Designing a minibinder for a DUF1573 domain-containing protein

A phenylalanine lies among charged and polar side chains on the strands of the target, a DUF1573 domain-containing protein from Cytophagia. A 70-residue minibinder lays its third helix across this patch and the neighbouring loop.

Target sequence: MKKILFSLVAFCVLQVAAAQEQVVATGPQIKFEETLFKFENIIQGDTVEHTFTFENVGTEPLKILSARGSCGCTVPKYSKDPIAPGEKGEVFVRFKSAGKRGMQNKTVTLITNMKDNQQVVLTIRGEVMLRDTEKPEE

Starting binder: DEEVERIVSQFSREEAERLLAMALYILRRLDEIAEELKRRGRYSPMAAFEARQPIRHLRYLARVRIAQLQ

Modelled complex:
Amino acid sequence: MKKILFSLVAFCVLQVAAAQEQVVATGPQIKFEETLFKFENIIQGDTVEHTFTFENVGTEPLKILSARGSCGCTVPKYSKDPIAPGEKGEVFVRFKSAGKRGMQNKTVTLITNMKDNQQVVLTIRGEVMLRDTEKPEE
Amino acid sequence: DEEVERIVSQFSREEAERLLAMALYILRRLDEIAEELKRRGRYSPMAAFEARQPIRHLRYLARVRIAQLQ
Repeated sequence: MKKILFSLVAFCVLQVAAAQEQVVATGPQIKFEETLFKFENIIQGDTVEHTFTFENVGTEPLKILSARGSCGCTVPKYSKDPIAPGEKGEVFVRFKSAGKRGMQNKTVTLITNMKDNQQVVLTIRGEVMLRDTEKPEE
Repeated sequence: DEEVERIVSQFSREEAERLLAMALYILRRLDEIAEELKRRGRYSPMAAFEARQPIRHLRYLARVRIAQLQ
């Protein structure tokens, strides 16, 4: 009786230990809460700002190596230090609408230290309206 | 910035662990404040970003120091 009980306990401990070892080493892995920000209509000359939040859901430190906007009008800033597993960082994006009109789809391309699929694309989308030079209330 | 890095590089394990805990706490509080500001229509993405970066840097320095003292 006691030998069977000890064997069952030892077997259960081994199963729990094996389950704890099921964490797959993926390296750094980025997960954004969102990769698309839609802004409401703005008037040409206005500035749109948004911060994209991400988490490192991998097993190694995550680092954003570079960030590049699709045009000079789209300027990113990002967390510079490596982000430990389970921790968060940010990518701030500013879009300057001077000289733009109509539907805009501006992107920021991130290059990361992920082992696969190093590139991530963030999008700011929305419409830029022209200002009417005649006063509508007159 | 380099001065803060030099100071943290001299922390004991206990000091580095307290710094890490403080940084994590402040980041949680900043998240709560950001959500309240969004509900009130006063949220600034730029201000939220800038407020977090020095705290995330302290978090990083603390983690590096703790790892050195393993």

Each variant makes one replacement in the baseline, the best design up to that point. Every gain, loss and lack of change described here is a computed estimate rather than a measurement, as is every structure.

1. What does P45I do, given that the binder's proline rests against target E49, H50 and F92 and makes a backbone hydrogen bond to T51? Prediction: The replacement destabilizes the complex, and proline stays. Isoleucine still meets E49, H50 and F92, but the hydrogen bond disappears. Elsewhere, binder M46 gains target K77, while binder R56 loses its packing against K88 and G89. Proline's compact, rigid ring may help seat this end of the third helix.

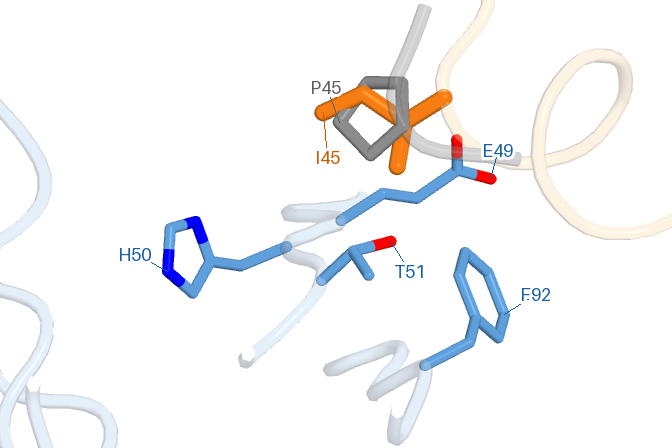
P45I near target E49, H50, T51 and F92, with the old side chain in gray, the new one in orange and target residues in blue. Here and below, any dashes link polar atoms that lie close in one sampled model; the description keeps to bonds found in a majority of the models.

2. Binder E50 forms a salt bridge with target K77, so what follows from E50L? Prediction: The change is neutral and is not carried forward. Leucine finds no lasting partner on the target, while binder Q53 settles against S79 and binder R52 loses its packing against E90. The salt bridge apparently contributes little, as is common for charge pairs exposed to water.

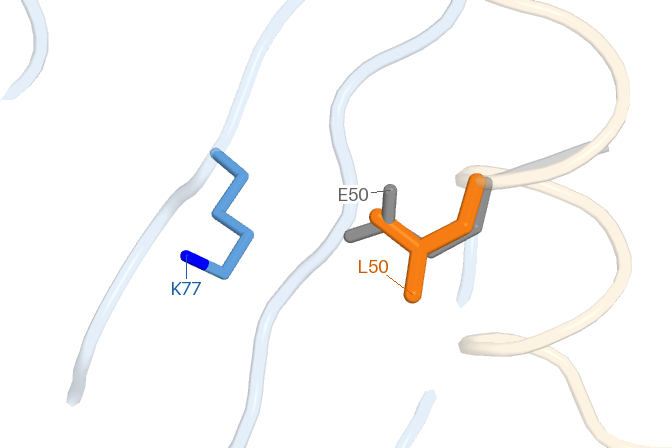
E50L beside target K77.

3. How does F49V fare, where the binder's ring lies among target K77, Y78, E90 and F92? Prediction: It is strongly deleterious, and phenylalanine is retained. The variant cannot be placed reliably on the target, so its contacts are unknown. A short, branched valine probably cannot cover the surface formed by the target's aromatic residues and the hydrocarbon stems of its charged ones.

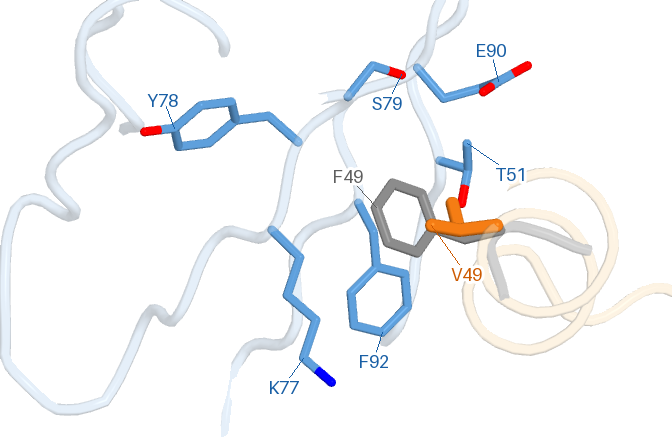
F49V, overlaid on the baseline's pose, with target T51, K77, Y78, S79, E90 and F92.

4. What happens with L24R, at a position in the binder's second helix that only grazes target E87? Prediction: The variant binds more tightly and becomes the baseline. Arginine also makes only glancing contact with E87. Binder M46 gains target K77, and binder R52 loses its hold on E90. These contacts do not readily explain the gain, though a positive charge near the acidic E87 may supply attraction at a distance.

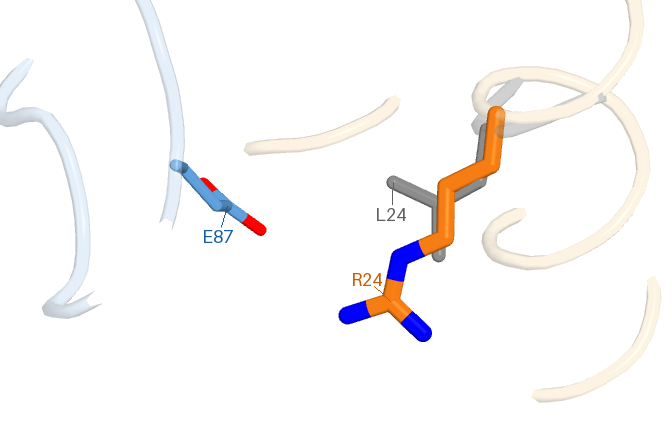
L24R beside target E87.

5. In this baseline, binder R63 leans on target A84 and forms a salt bridge with E87. What is the effect of R63K? Prediction: Binding is weaker, so the baseline stands. Lysine lies against E87 and preserves the salt bridge, but no longer touches A84. Positive charge alone seems insufficient at this end of the third helix.

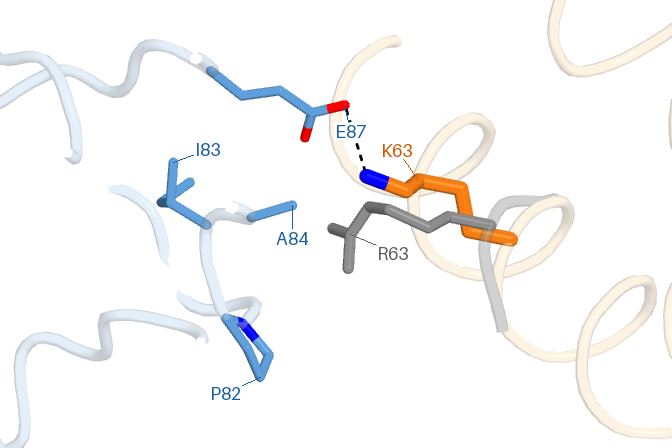
R63K with target P82, I83, A84 and E87.

6. What about R63M, which puts an uncharged chain in place of the arginine touching target A84 and E87? Prediction: Methionine destabilizes the complex and is set aside. It keeps the A84 contact but loses E87, the binder shifts on the target, and binder R52 comes to rest against E90. Taken with the lysine result, this suggests that the position needs both nonpolar contact with A84 and a polar link to E87.

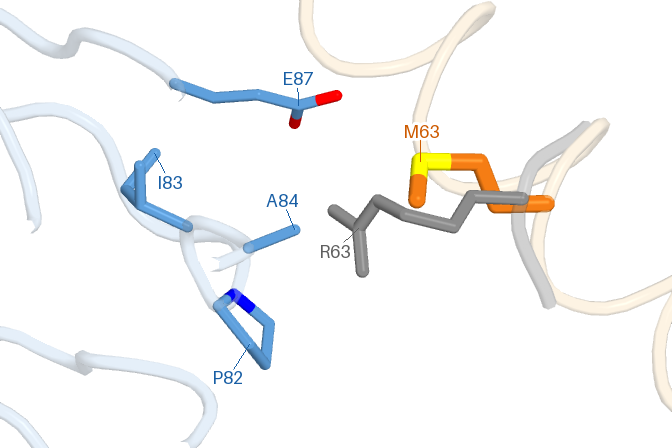
R63M with target P82, I83, A84 and E87.

7. F49Y adds a hydroxyl to the binder ring that meets target K77, Y78, E90 and F92. How does the complex respond? Prediction: It is greatly destabilized, and F49 stays. Tyrosine keeps the same neighbours and even adds a hydrogen bond to the backbone of Y78, so the contacts do not account for the loss. One possibility is that stripping water from the hydroxyl and fitting it into the site costs more than the new bond returns.

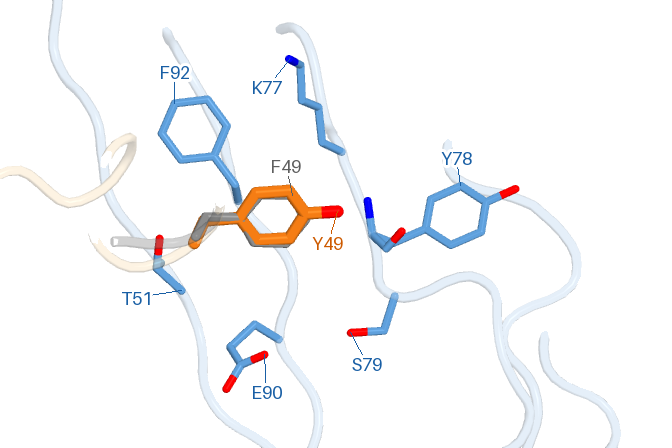
F49Y among target T51, K77, Y78, S79, E90 and F92.

8. What comes of P45R, where the binder's proline sits against target E49, H50 and F92? Prediction: The variant binds far more weakly and is dropped. No dependable bound arrangement emerges. Although arginine could in principle pair with E49, both it and isoleucine fall short of proline, which points to a preference for proline's small size or constrained backbone.

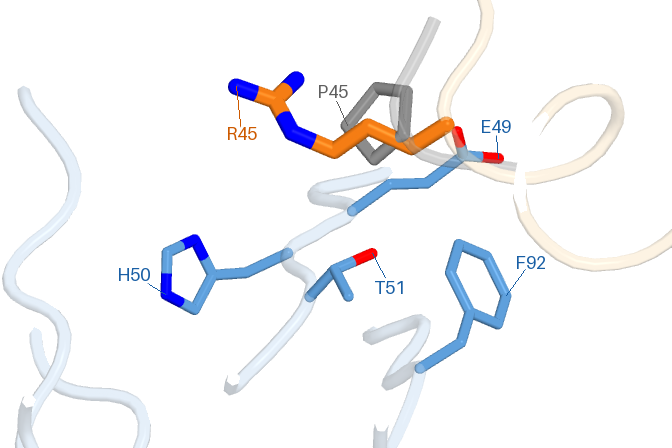
P45R near target E49, H50, T51 and F92.

9. How does F49M compare, with a flexible nonpolar chain replacing the binder ring that contacts target K77, Y78, E90 and F92? Prediction: The replacement is highly deleterious, leaving the baseline unchanged. The binder's position on the target becomes uncertain. Since valine, tyrosine and methionine all fare badly, the site appears to need a flat aromatic ring with no polar tip.

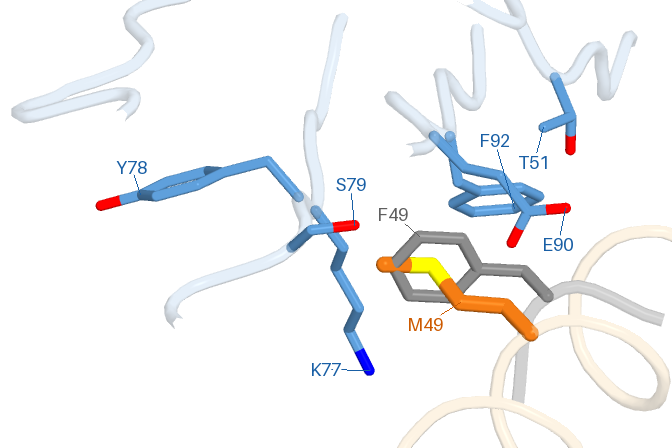
F49M among target T51, K77, Y78, S79, E90 and F92.

10. What does R63H do to a binder whose arginine touches target A84 and pairs with E87? Prediction: Histidine stabilizes the complex and joins R24 in the baseline. Its ring lies against both A84 and E87 and hydrogen-bonds to E87, and binder R52 regains its salt bridge with target E90. Histidine thus combines the roles that lysine and methionine each fill only in part. Its advantage over arginine may come from doing so with a shorter, less flexible side chain.

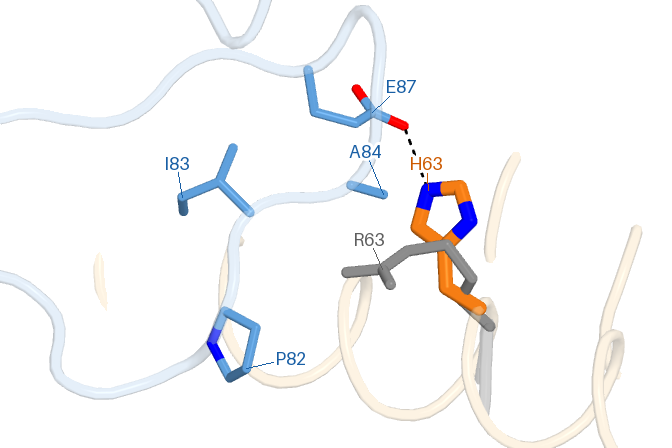
R63H with target P82, I83, A84 and E87.

11. Binder Q53 hydrogen-bonds to target E90. What is the result of Q53R? Prediction: Binding is about the same, and glutamine is kept. Despite its complementary charge, arginine forms no persistent contact with E90 or any other target residue. The glutamine's bond seems dispensable, perhaps because binder R52 and R56 already engage E90.

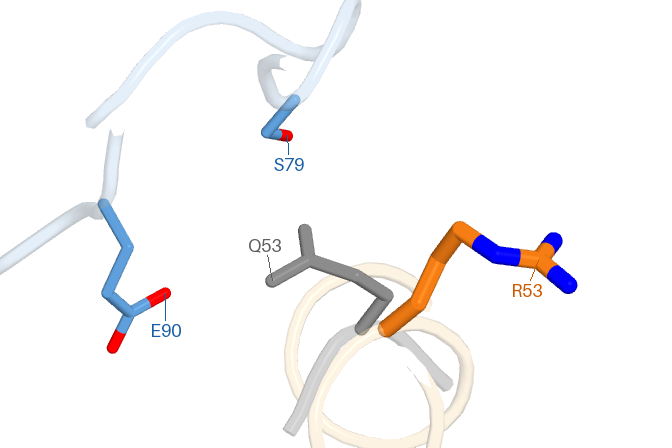
Q53R near target S79 and E90.

12. Binder R56 lies along target K88 and E90, hydrogen-bonds to the K88 backbone and forms a salt bridge with E90. How does R56W fare? Prediction: It is beneficial, and tryptophan enters the baseline. The new ring rests against E90, and the arginine's polar bonds are gone, so the contacts alone do not explain the improvement. A broad, rigid ring may cover the strand surface at less cost in lost motion and hydration, while binder R52 still offers E90 a countercharge.

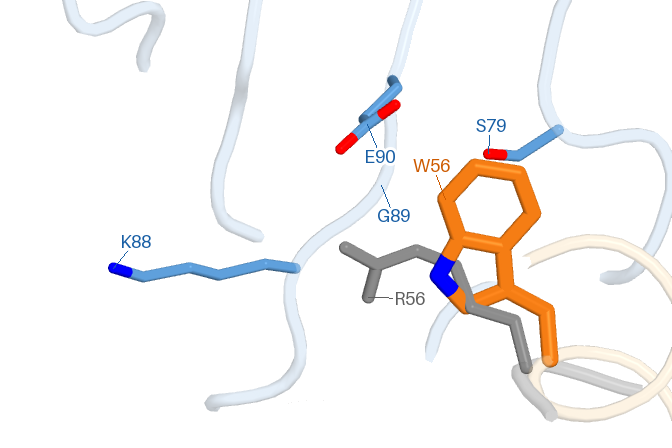
R56W with target S79, K88, G89 and E90.

13. What follows from Y60W, where the binder's tyrosine covers D81 and P82 in the target's loop? Prediction: The effect is neutral, so tyrosine remains. Tryptophan keeps those contacts and also reaches target P61, while binder W56 picks up S79. Either aromatic ring seems adequate for this loop, and the wider contact brings no clear return.

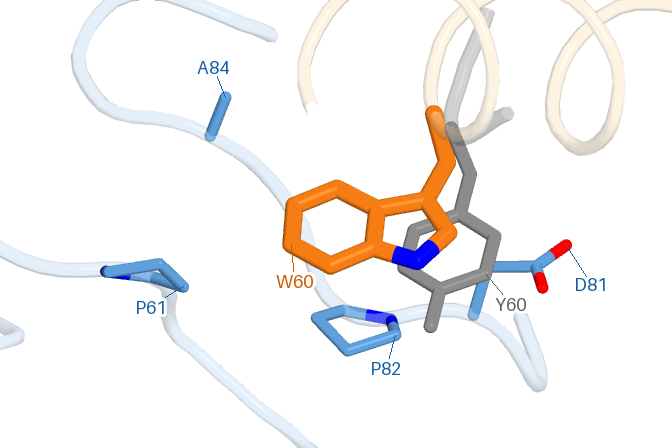
Y60W with target P61, D81, P82 and A84.

14. In the current baseline, binder R24 forms a salt bridge with target E87. What does R24A do? Prediction: The variant binds more weakly, and arginine is retained. Alanine makes no sustained contact with the target, although binder W56 gains S79. The loss supports the idea that a long, positive side chain reaching from the second helix toward E87 is useful.

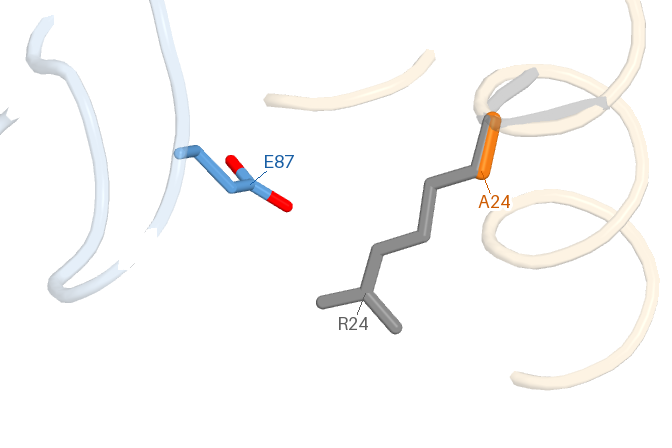
R24A beside target E87.

15. How does the complex take H57E, at a binder histidine that hydrogen-bonds to target D81? Prediction: The replacement is deleterious and is not adopted. Glutamate stays against D81 without the hydrogen bond, while binder Q53 and W56 gain contacts with target K80 and S79, respectively. The likely cause is the exchange of a favorable polar bond for repulsion between neighbouring negative charges.

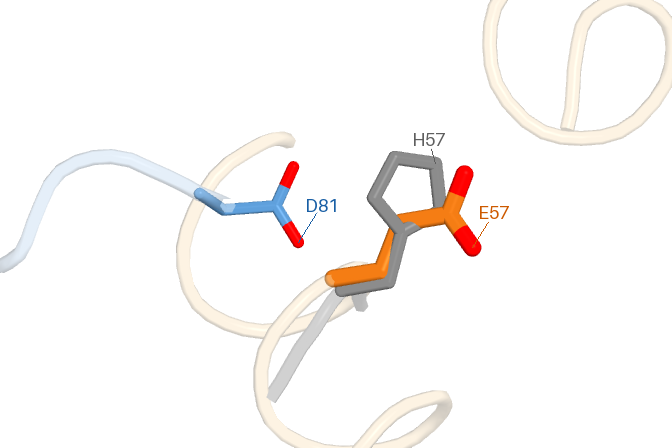
H57E beside target D81.

16. What happens with R24K, which exchanges the binder arginine paired with target E87 for another positive residue? Prediction: Lysine destabilizes the complex, so R24 stays. It lies against E87 and keeps the salt bridge, leaving no lost contact to explain the result. Arginine's broad guanidinium group may engage the carboxylate better, which would fit its advantage over leucine and alanine as well.

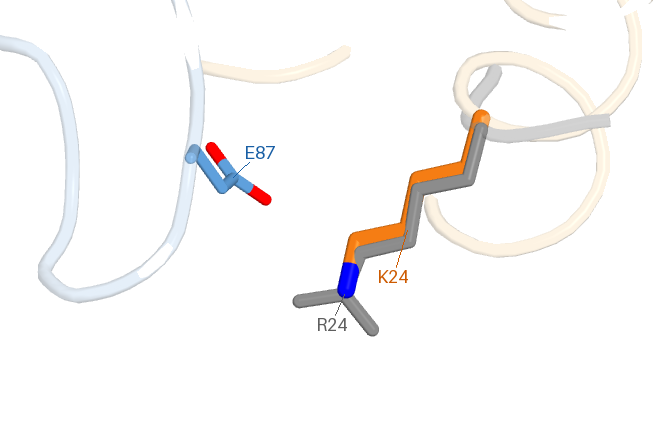
R24K beside target E87.

The best design overall comes from variant 12 and carries L24R, R56W and R63H. It is predicted to bind much more tightly than the starting binder, and its interface is modelled with confidence.

Final binder: DEEVERIVSQFSREEAERLLAMARYILRRLDEIAEELKRRGRYSPMAAFEARQPIWHLRYLAHVRIAQLQ

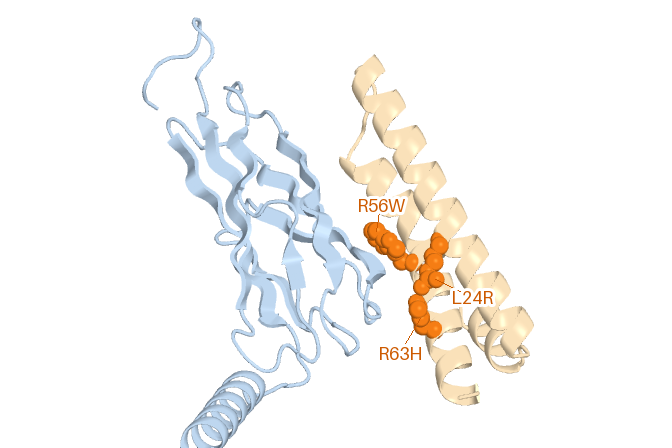
The whole final complex, with the target in pale blue, the binder in pale orange and the side chains changed by L24R, R56W and R63H as orange spheres.

What does this target want from a binder? The predictions favor a helix anchored beside target F92 by phenylalanine at binder position 49 and proline at 45, with M46 alongside. Farther along, they favor tryptophan at 56 against target E90, a hydrogen-bonding histidine at 57 for target D81, and tyrosine or tryptophan at 60 over target D81 and P82. Around target E87, the preferred binder residues are arginine at 24 and histidine at 63, which also touches A84. Binder R52 and R59 form modelled salt bridges with target E90 and E87, respectively, but no variant tests them.

The predictions argue against a smaller, more flexible or hydroxyl-bearing side chain at binder position 49, a bulkier one at 45, an acid at 57, and lysine in place of arginine at 24 or 63. They also disfavor the nonpolar residues tried at 24 and 63. Positions 50 and 53 tolerate losing their polar contacts, so the predictions appear to reward side chains that fit the sensitive positions more than they reward extra bonds.